# Side-chain swaps in a minibinder against a DUF6966 protein

Target, a DUF6966 domain-containing protein from Mycobacterium avium complex (possibly a single domain of it): MKDDAQMCTAESGNGNANTDNDLEVPADLLGVLDELIDKLPTFDTGTGCQRWVTWLARSRQRIARGDPHGIDELLSAYGGMGSFNDLELNDDLDRLRSRARQIARRTKRELDARDHE

Starting binder, 68 residues: VDELVRFLLSAVKKGYKDVVEDGKFIYEILQEYLDYLKKEGVSENNAEYKTLERYKKIVKSIIEKYSQ

The predicted pose of the binder on its target:
Amino acid sequence: MKDDAQMCTAESGNGNANTDNDLEVPADLLGVLDELIDKLPTFDTGTGCQRWVTWLARSRQRIARGDPHGIDELLSAYGGMGSFNDLELNDDLDRLRSRARQIARRTKRELDARDHE
Amino acid sequence: VDELVRFLLSAVKKGYKDVVEDGKFIYEILQEYLDYLKKEGVSENNAEYKTLERYKKIVKSIIEKYSQ
């Protein structure tokens, strides 16, 4: 029996826990963020890129410890003008950026759905 | 950058303890983008420039309010 902890409980009636609950850490998101944090500095040495590397690393740390605020923090980087999404990247980095956004948006929707219970 | 400001405002409403630290990071982002626009020759009367200046003031006021 491997990691059965994630199968134990669907809903436990933790009424006050949804806003303060640790999120189940999406391992694929952490992996994508690790690749971005590792590769971005070698692709672009500019101060704008370094700022986003710092923001991504901080978001990753919070997500890794199960803090749902880290998801909001990560998604805030995907705004309009002047955002992380505005940075011009090569194809590989663009795919990683897009995948991180997709996973984070899905995770956010799951968190919001729990809040409506 | 407007998503960052909204994120900060939402964090303030929710009472997150990290709002000062988050605010400082966002302030630096806004300043660097304003510096970029200046380097590119964008006028201070430009709507984008004015918006960033307004955001900077909002973020600075949050930093000062919650640092006390």

The target site comprised a helical stretch bearing Arg51, Trp52, Trp55, Arg58 and Arg62, another bearing His69, Asp72, Glu73 and Ser76, and loop residues including Asp67 and Tyr78 through Gly82. All structures and outcomes here were predicted by a model, and none was tested experimentally.

Each candidate carried swaps in the binder and was compared with the running best. That was initially the starting design, which the model could not place confidently on the target.

## Tyr16→Arg

This swap made the design more likely to bind, by the model, and it became the running best. A defined complex emerged, with Arg16, in a binder loop, forming a salt bridge to target Asp67 and resting against His69. That charge pair, unavailable to tyrosine, probably helped anchor the binder despite target Arg62 and Arg65 nearby.

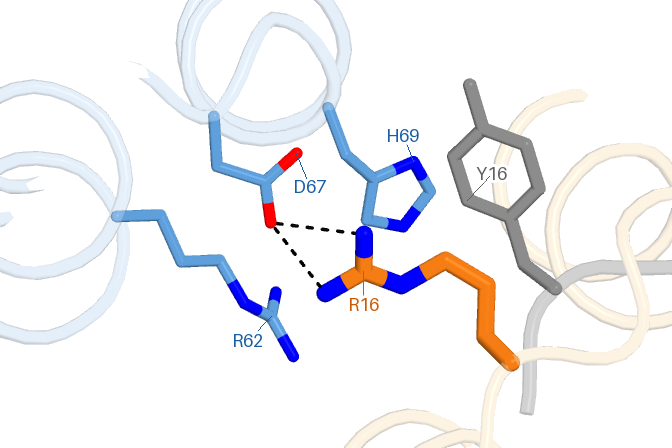
Tyr16→Arg, with the old side chain gray, the new one orange, and target Arg62, Asp67 and His69 blue. Throughout, dashed lines are the polar contacts of just the one model drawn; some don't hold up in repeat predictions, and the text doesn't count them.

## Phe7→Tyr + Lys14→Ile

The model rated this candidate less likely to bind. In the binder's first helix, Phe7 had nestled among target Trp55, His69, Asp72, Glu73 and Ser76, while Lys14 paired with Asp72. The placement now became uncertain. Crowding by the added hydroxyl or loss of the salt bridge could each have been responsible.

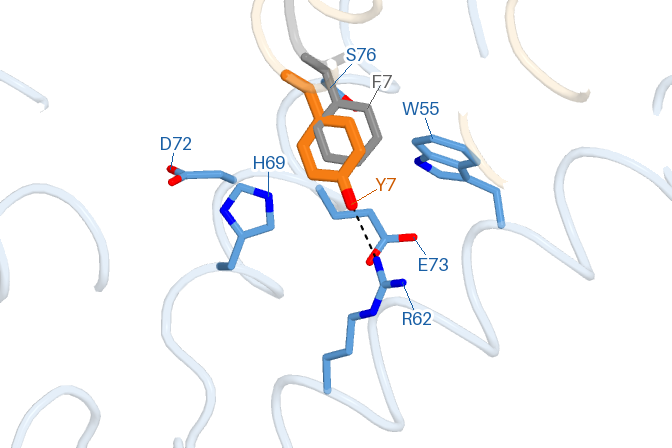
Phe7→Tyr among target Trp55, His69, Asp72, Glu73 and Ser76.

## Phe7→Asn

Binding was predicted to be less likely with this single swap, and no reliable arrangement remained. Asparagine is small and polar, so it probably could not fill the space that the phenyl ring had occupied between target Trp55 and the helix carrying His69 and Ser76.

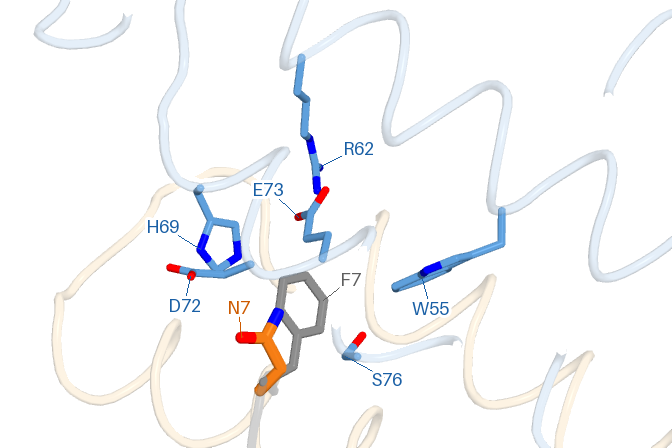
Phe7→Asn beside target Trp55, His69 and Ser76.

## Glu3→Gln + Phe7→Leu + Arg16→Tyr

These swaps left the design less likely to bind, by the model. Glu3, in the first helix, had lain against target Ser76 and Gly79, but the candidate had no dependable position. It gave up both the Phe7 ring and the Arg16 bridge to target Asp67, so it revealed little about glutamine at position 3.

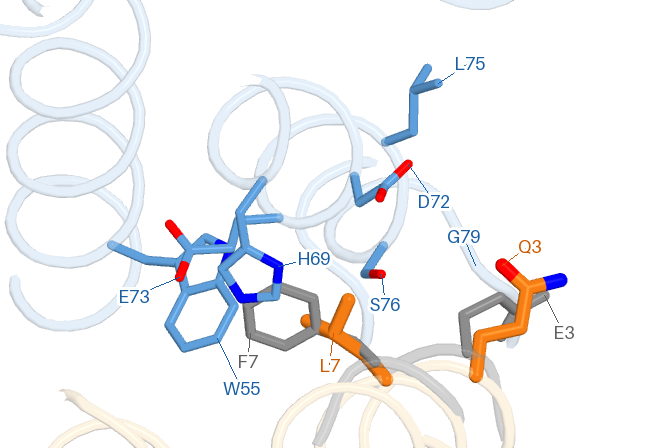
Phe7→Leu and Glu3→Gln near target Trp55, His69, Ser76 and Gly79.

## Asp18→His

The predicted chance of binding fell. Asp18, in the same binder loop as Arg16, had formed a salt bridge with target Arg62, and with histidine the model no longer settled on a complex. A mostly neutral ring presumably could not replace a negative charge beside that arginine.

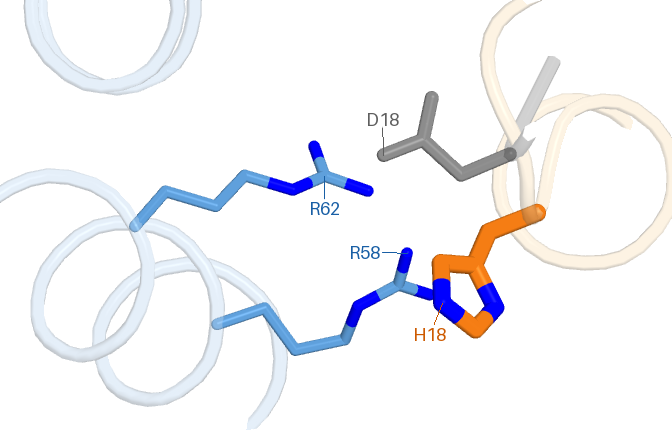
Asp18→His near target Arg58 and Arg62.

## Phe25→Ile + Ile29→Phe

This pair was more likely to bind, by the model, and was carried forward. Both positions lay in the binder's second helix. Phe25 had touched target Arg51, Thr54, Trp55 and Arg58, whereas Ile25 kept only Trp55 and Arg58. Phe29 met Arg51 and Trp52, as Ile29 had. Moving the ring one turn along may have improved the fit, though neither swap was tested alone.

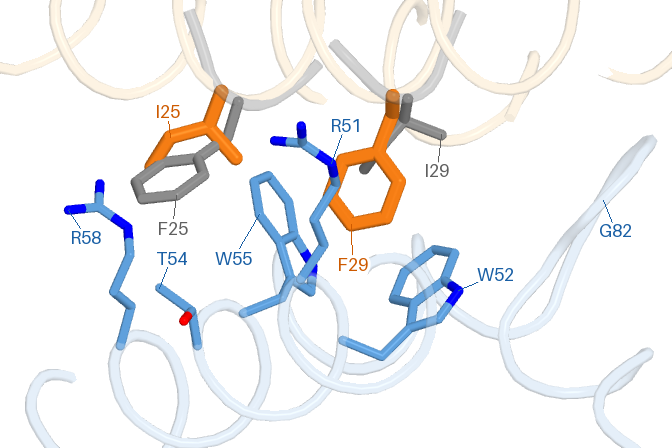
Phe25→Ile and Ile29→Phe against target Arg51, Trp52, Trp55 and Arg58.

## Ala11→Val + Glu21→Lys

The model judged this candidate far less likely to bind. Ala11, in the first helix, had grazed target His69, and Glu21, in the second, had formed a salt bridge with Arg58. No trustworthy placement survived. Lysine may have repelled Arg58, or branched valine may have crowded His69.

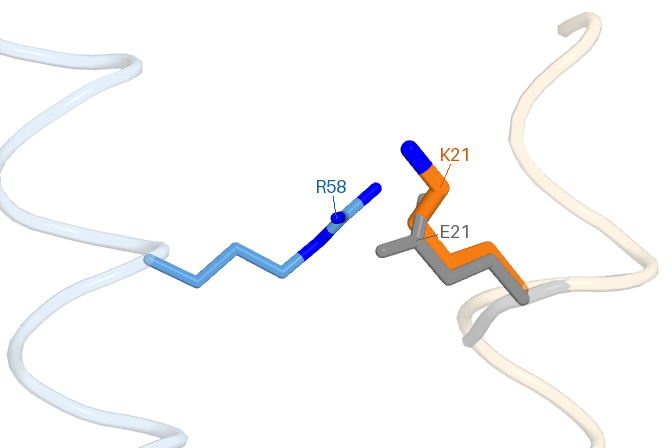
Glu21→Lys beside target Arg58.

## Val1→Ala + Ile26→Tyr + Glu32→Leu

Binding became far less likely in the prediction, with the binder's position unresolved. Val1 had made backbone hydrogen bonds to target Gly79 and Met81, which alanine could in principle keep. The second-helix swaps seemed likelier causes: tyrosine added bulk where Ile26 met target Trp55, and leucine could make neither Glu32's salt bridge to Arg51 nor its hydrogen bond to the Gly48 backbone.

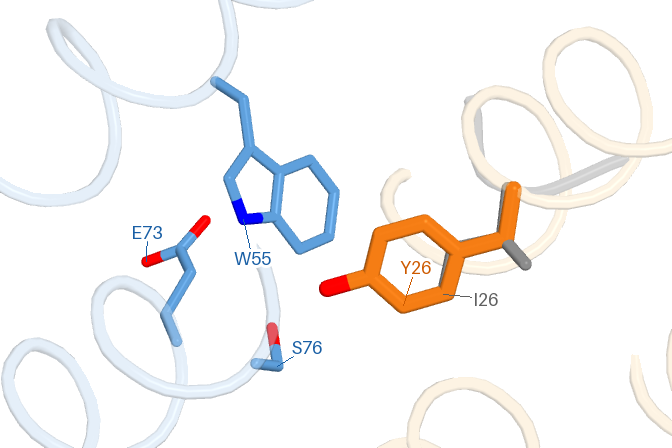
Ile26→Tyr, overlaid on the earlier design's pose, near target Trp55, Glu73 and Ser76.

## Glu32→Arg

Reversing this charge made the design less likely to bind, by the model. Arg32 still lay against target Arg51, but the salt bridge gave way to two neighbouring positive charges, and the hydrogen bond to Gly48 disappeared. As a lone swap, it suggested that this position wanted an acid.

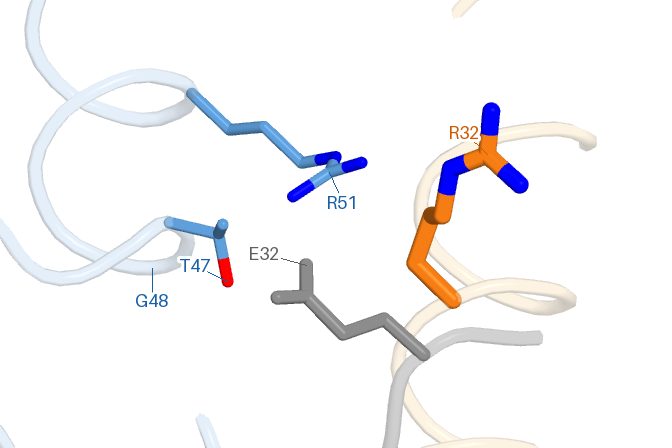
Glu32→Arg beside target Gly48 and Arg51.

## Phe7→Met + Glu21→Tyr

This candidate came out far less likely to bind, and the model could not position it with confidence. Flexible methionine may have been a poor substitute for the flat Phe7 ring beside target Trp55 and His69. Tyrosine also removed the charge that Glu21 had offered Arg58, so the cause could not be singled out.

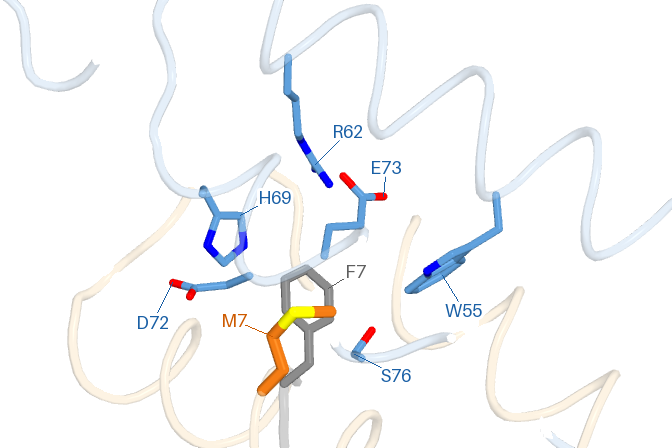
Phe7→Met, overlaid on the earlier design's pose, among target Trp55, His69, Asp72, Glu73 and Ser76.

## Asp2→Trp + Asp22→Trp

By the model, the two tryptophans made binding far less likely. Asp2, in the first helix, had hydrogen-bonded to the backbone of target Met81. Asp22, in the second, had bridged Arg58 and Arg62, despite the nearby Glu73. Large neutral rings probably suited neither polar spot, and no clear binding mode remained.

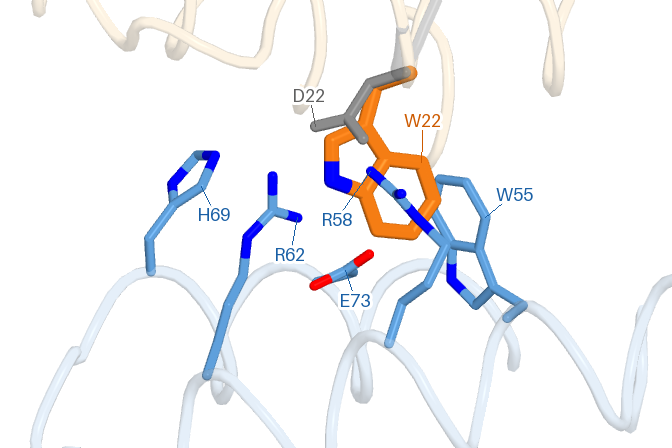
Asp22→Trp, overlaid on the earlier design's pose, near target Trp55, Arg58, Arg62 and Glu73.

## Glu3→Gln + Tyr33→Arg

The model found this candidate more likely to bind, and it took over as the running best. Gln3 lay on target Ser76 and Gly79, and Arg33, in the second helix, on Met81 and Gly82. Their predecessors had the same partners, so the contacts did not explain the gain.

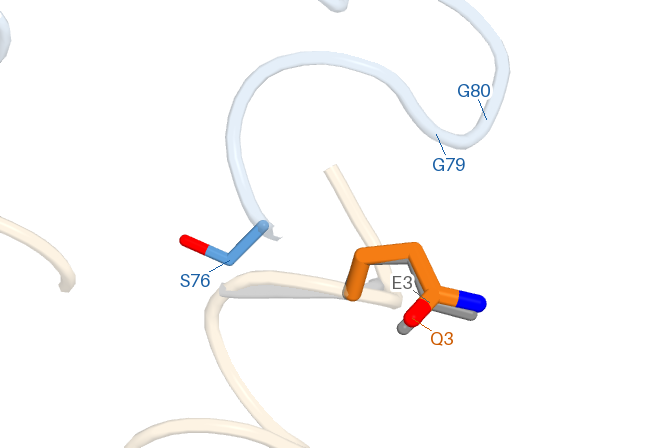
Glu3→Gln beside target Ser76, Gly79 and Gly80.

## Leu4→Met + Phe7→His + Ile25→Tyr

Together these swaps were far less likely to bind, by the model. Met4, in the first helix, kept leucine's contacts with target Trp52, Trp55 and Ser76. His7 gained a hydrogen bond to His69 but lost touch with Trp55, and Tyr25 traded Arg58 for Thr54. Binder Lys14 also lost its bridge to Asp72. One new hydrogen bond apparently could not offset the disturbance.

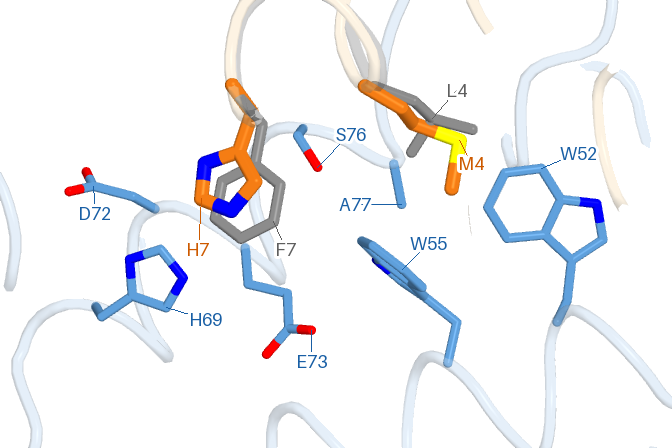
Phe7→His and Leu4→Met among target Trp52, Trp55, His69 and Ser76.

## Gln3→Asn + Asp22→Glu

The prediction shifted to less likely to bind. Asn3 stayed on target Ser76 but exchanged its Gly79 contact for a hydrogen bond to the Tyr78 backbone. Glu22 kept the Arg62 bridge and hydrogen-bonded to His69, but let go of Arg58, while binder Arg33 slipped off Met81. The shorter aspartate may have been better placed to engage both arginines.

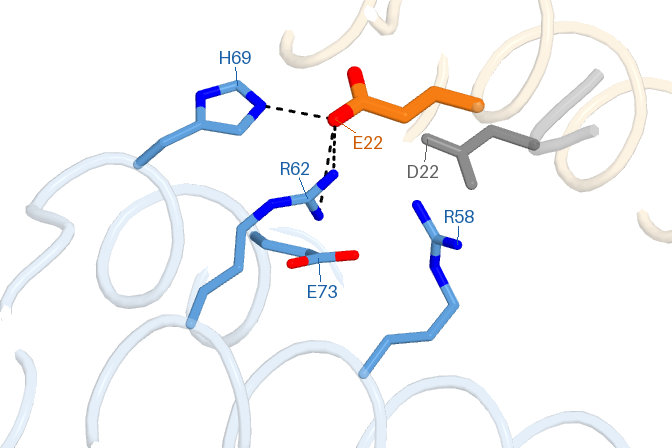
Asp22→Glu among target Arg58, Arg62, His69 and Glu73.

## Glu21→Asn + Glu28→Gln

With these two amides, the model considered binding less likely. Glu21 by now only brushed target Arg58, and Asn21 had no lasting partner. Gln28, in the second helix, still leaned on Arg51 but lacked glutamate's salt bridge. Less negative charge facing the arginines may have hurt, though the two effects were not separated.

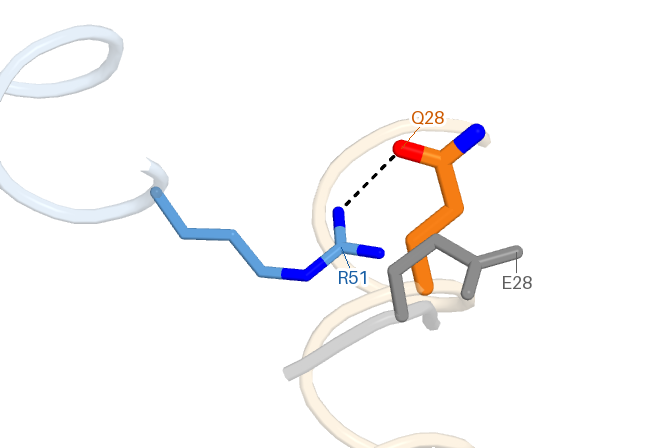
Glu28→Gln beside target Arg51.

## Asp18→Asn + Glu32→Gln

This candidate was predicted to be far less likely to bind. Asn18 made only slight contact with target Arg62, where aspartate had formed a salt bridge. Gln32 reduced its link with Arg51 to a hydrogen bond and lost Gly48. Amides resemble these acids in shape, which pointed to charge as the missing ingredient.

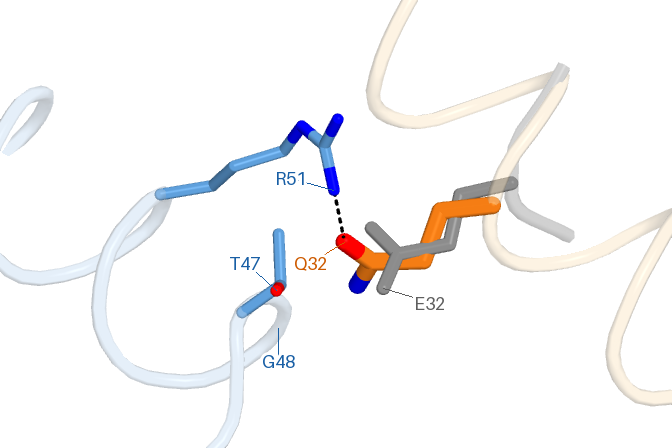
Glu32→Gln near target Gly48 and Arg51.

## Asp18→Glu + Glu21→Ile

The design was about as likely to bind as before, by the model, and the running best stayed. Glu18 kept the bridge to target Arg62 and added one to Arg65, while Ile21 grazed Arg58 much as glutamate had. Unless the effects cancelled, position 18 accepted either acid and position 21 no longer needed one.

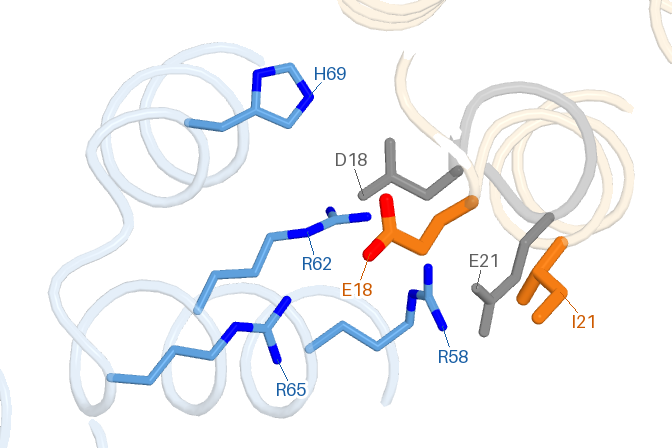
Asp18→Glu and Glu21→Ile near target Arg58, Arg62 and Arg65.

## Ser10→Asp + Ala11→Ser + Glu32→Asp

The model scored this trio as more likely to bind, and all three swaps were kept. Ser11 turned a glancing contact with target His69 into a hydrogen bond. Asp32 lost the Gly48 bond but lay against Arg51 and preserved that salt bridge. Position 10, previously without a stable partner, now put an acid near target Asp72, and binder Arg33 lost Met81. The new hydrogen bond may have outweighed these costs, but no swap was isolated.

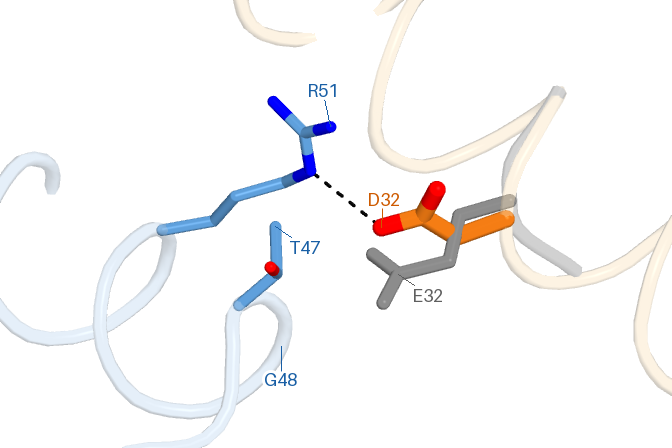
Glu32→Asp near target Gly48 and Arg51.

## Gln3→Pro + Glu28→Gly + Lys56→Arg

This candidate was more likely to bind, by the model, and became the running best. Pro3 kept target Ser76 and Gly79 as partners, and proline is often comfortable at the start of a helix. Gly28 gave up the Arg51 salt bridge and scarcely reached that residue, showing the bridge was dispensable here. Binder position 56, in the third helix, had no persistent target contact before or after.

Elsewhere, binder Asp22, Ile25 and Arg33 gained contacts with target Trp55, Arg51 and Met81, respectively. Leu4 lost Trp52, and Asp32 stopped packing against Arg51 while keeping its bridge. The interface may have settled into a better fit, but no single swap could be credited.

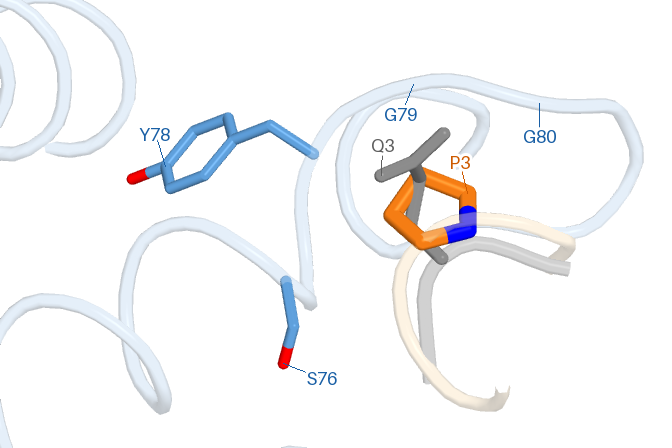
Gln3→Pro beside target Ser76, Tyr78, Gly79 and Gly80.

## The resulting design

That candidate was the best overall. The model placed it confidently and rated it far more likely to bind than the starting design.

Final binder: VDPLVRFLLDSVKKGRKDVVEDGKIIYGFLQDRLDYLKKEGVSENNAEYKTLERYRKIVKSIIEKYSQ

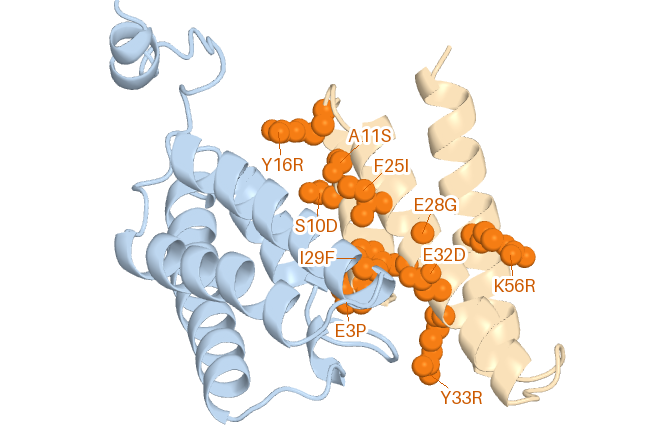
The final complex, with the target pale blue, the binder pale orange, and side chains that differ from the start as orange spheres.

## What this target wants

The predictions favored a hydrophobic centre around target Trp55, supplied by binder Leu4, Phe7, Ile25, Ile26 and Phe29, with Phe29 also reaching Trp52. Phenylalanine at position 7 looked especially worth keeping. Every candidate that replaced it fared worse, although only asparagine was tested alone.

Around that centre, they favored complementary charges. The binder's acids at 18, 22 and 32 met target Arg62, the Arg58–Arg62 pair and Arg51, respectively. Either acid appeared acceptable at 18 and 32, while aspartate was the safer choice at 22. Binder Arg16 paired with target Asp67 and gave the only gain traced to one swap. Lys14 paired with Asp72, and the small, polar Ser11 bonded to His69. Along the target's glycine-rich loop, the Val1 backbone, Pro3 and Arg33 completed the interface.

The predictions argued against removing or reversing the charge at binder positions 18 and 32. More tentatively, since the swaps came in combinations, they disfavored bulky aromatics at 2, 22, 25 and 26. Positions 21 and 28 could do without their acids in some combinations, and extra hydrogen bonds or salt bridges did not reliably make predicted binding more likely.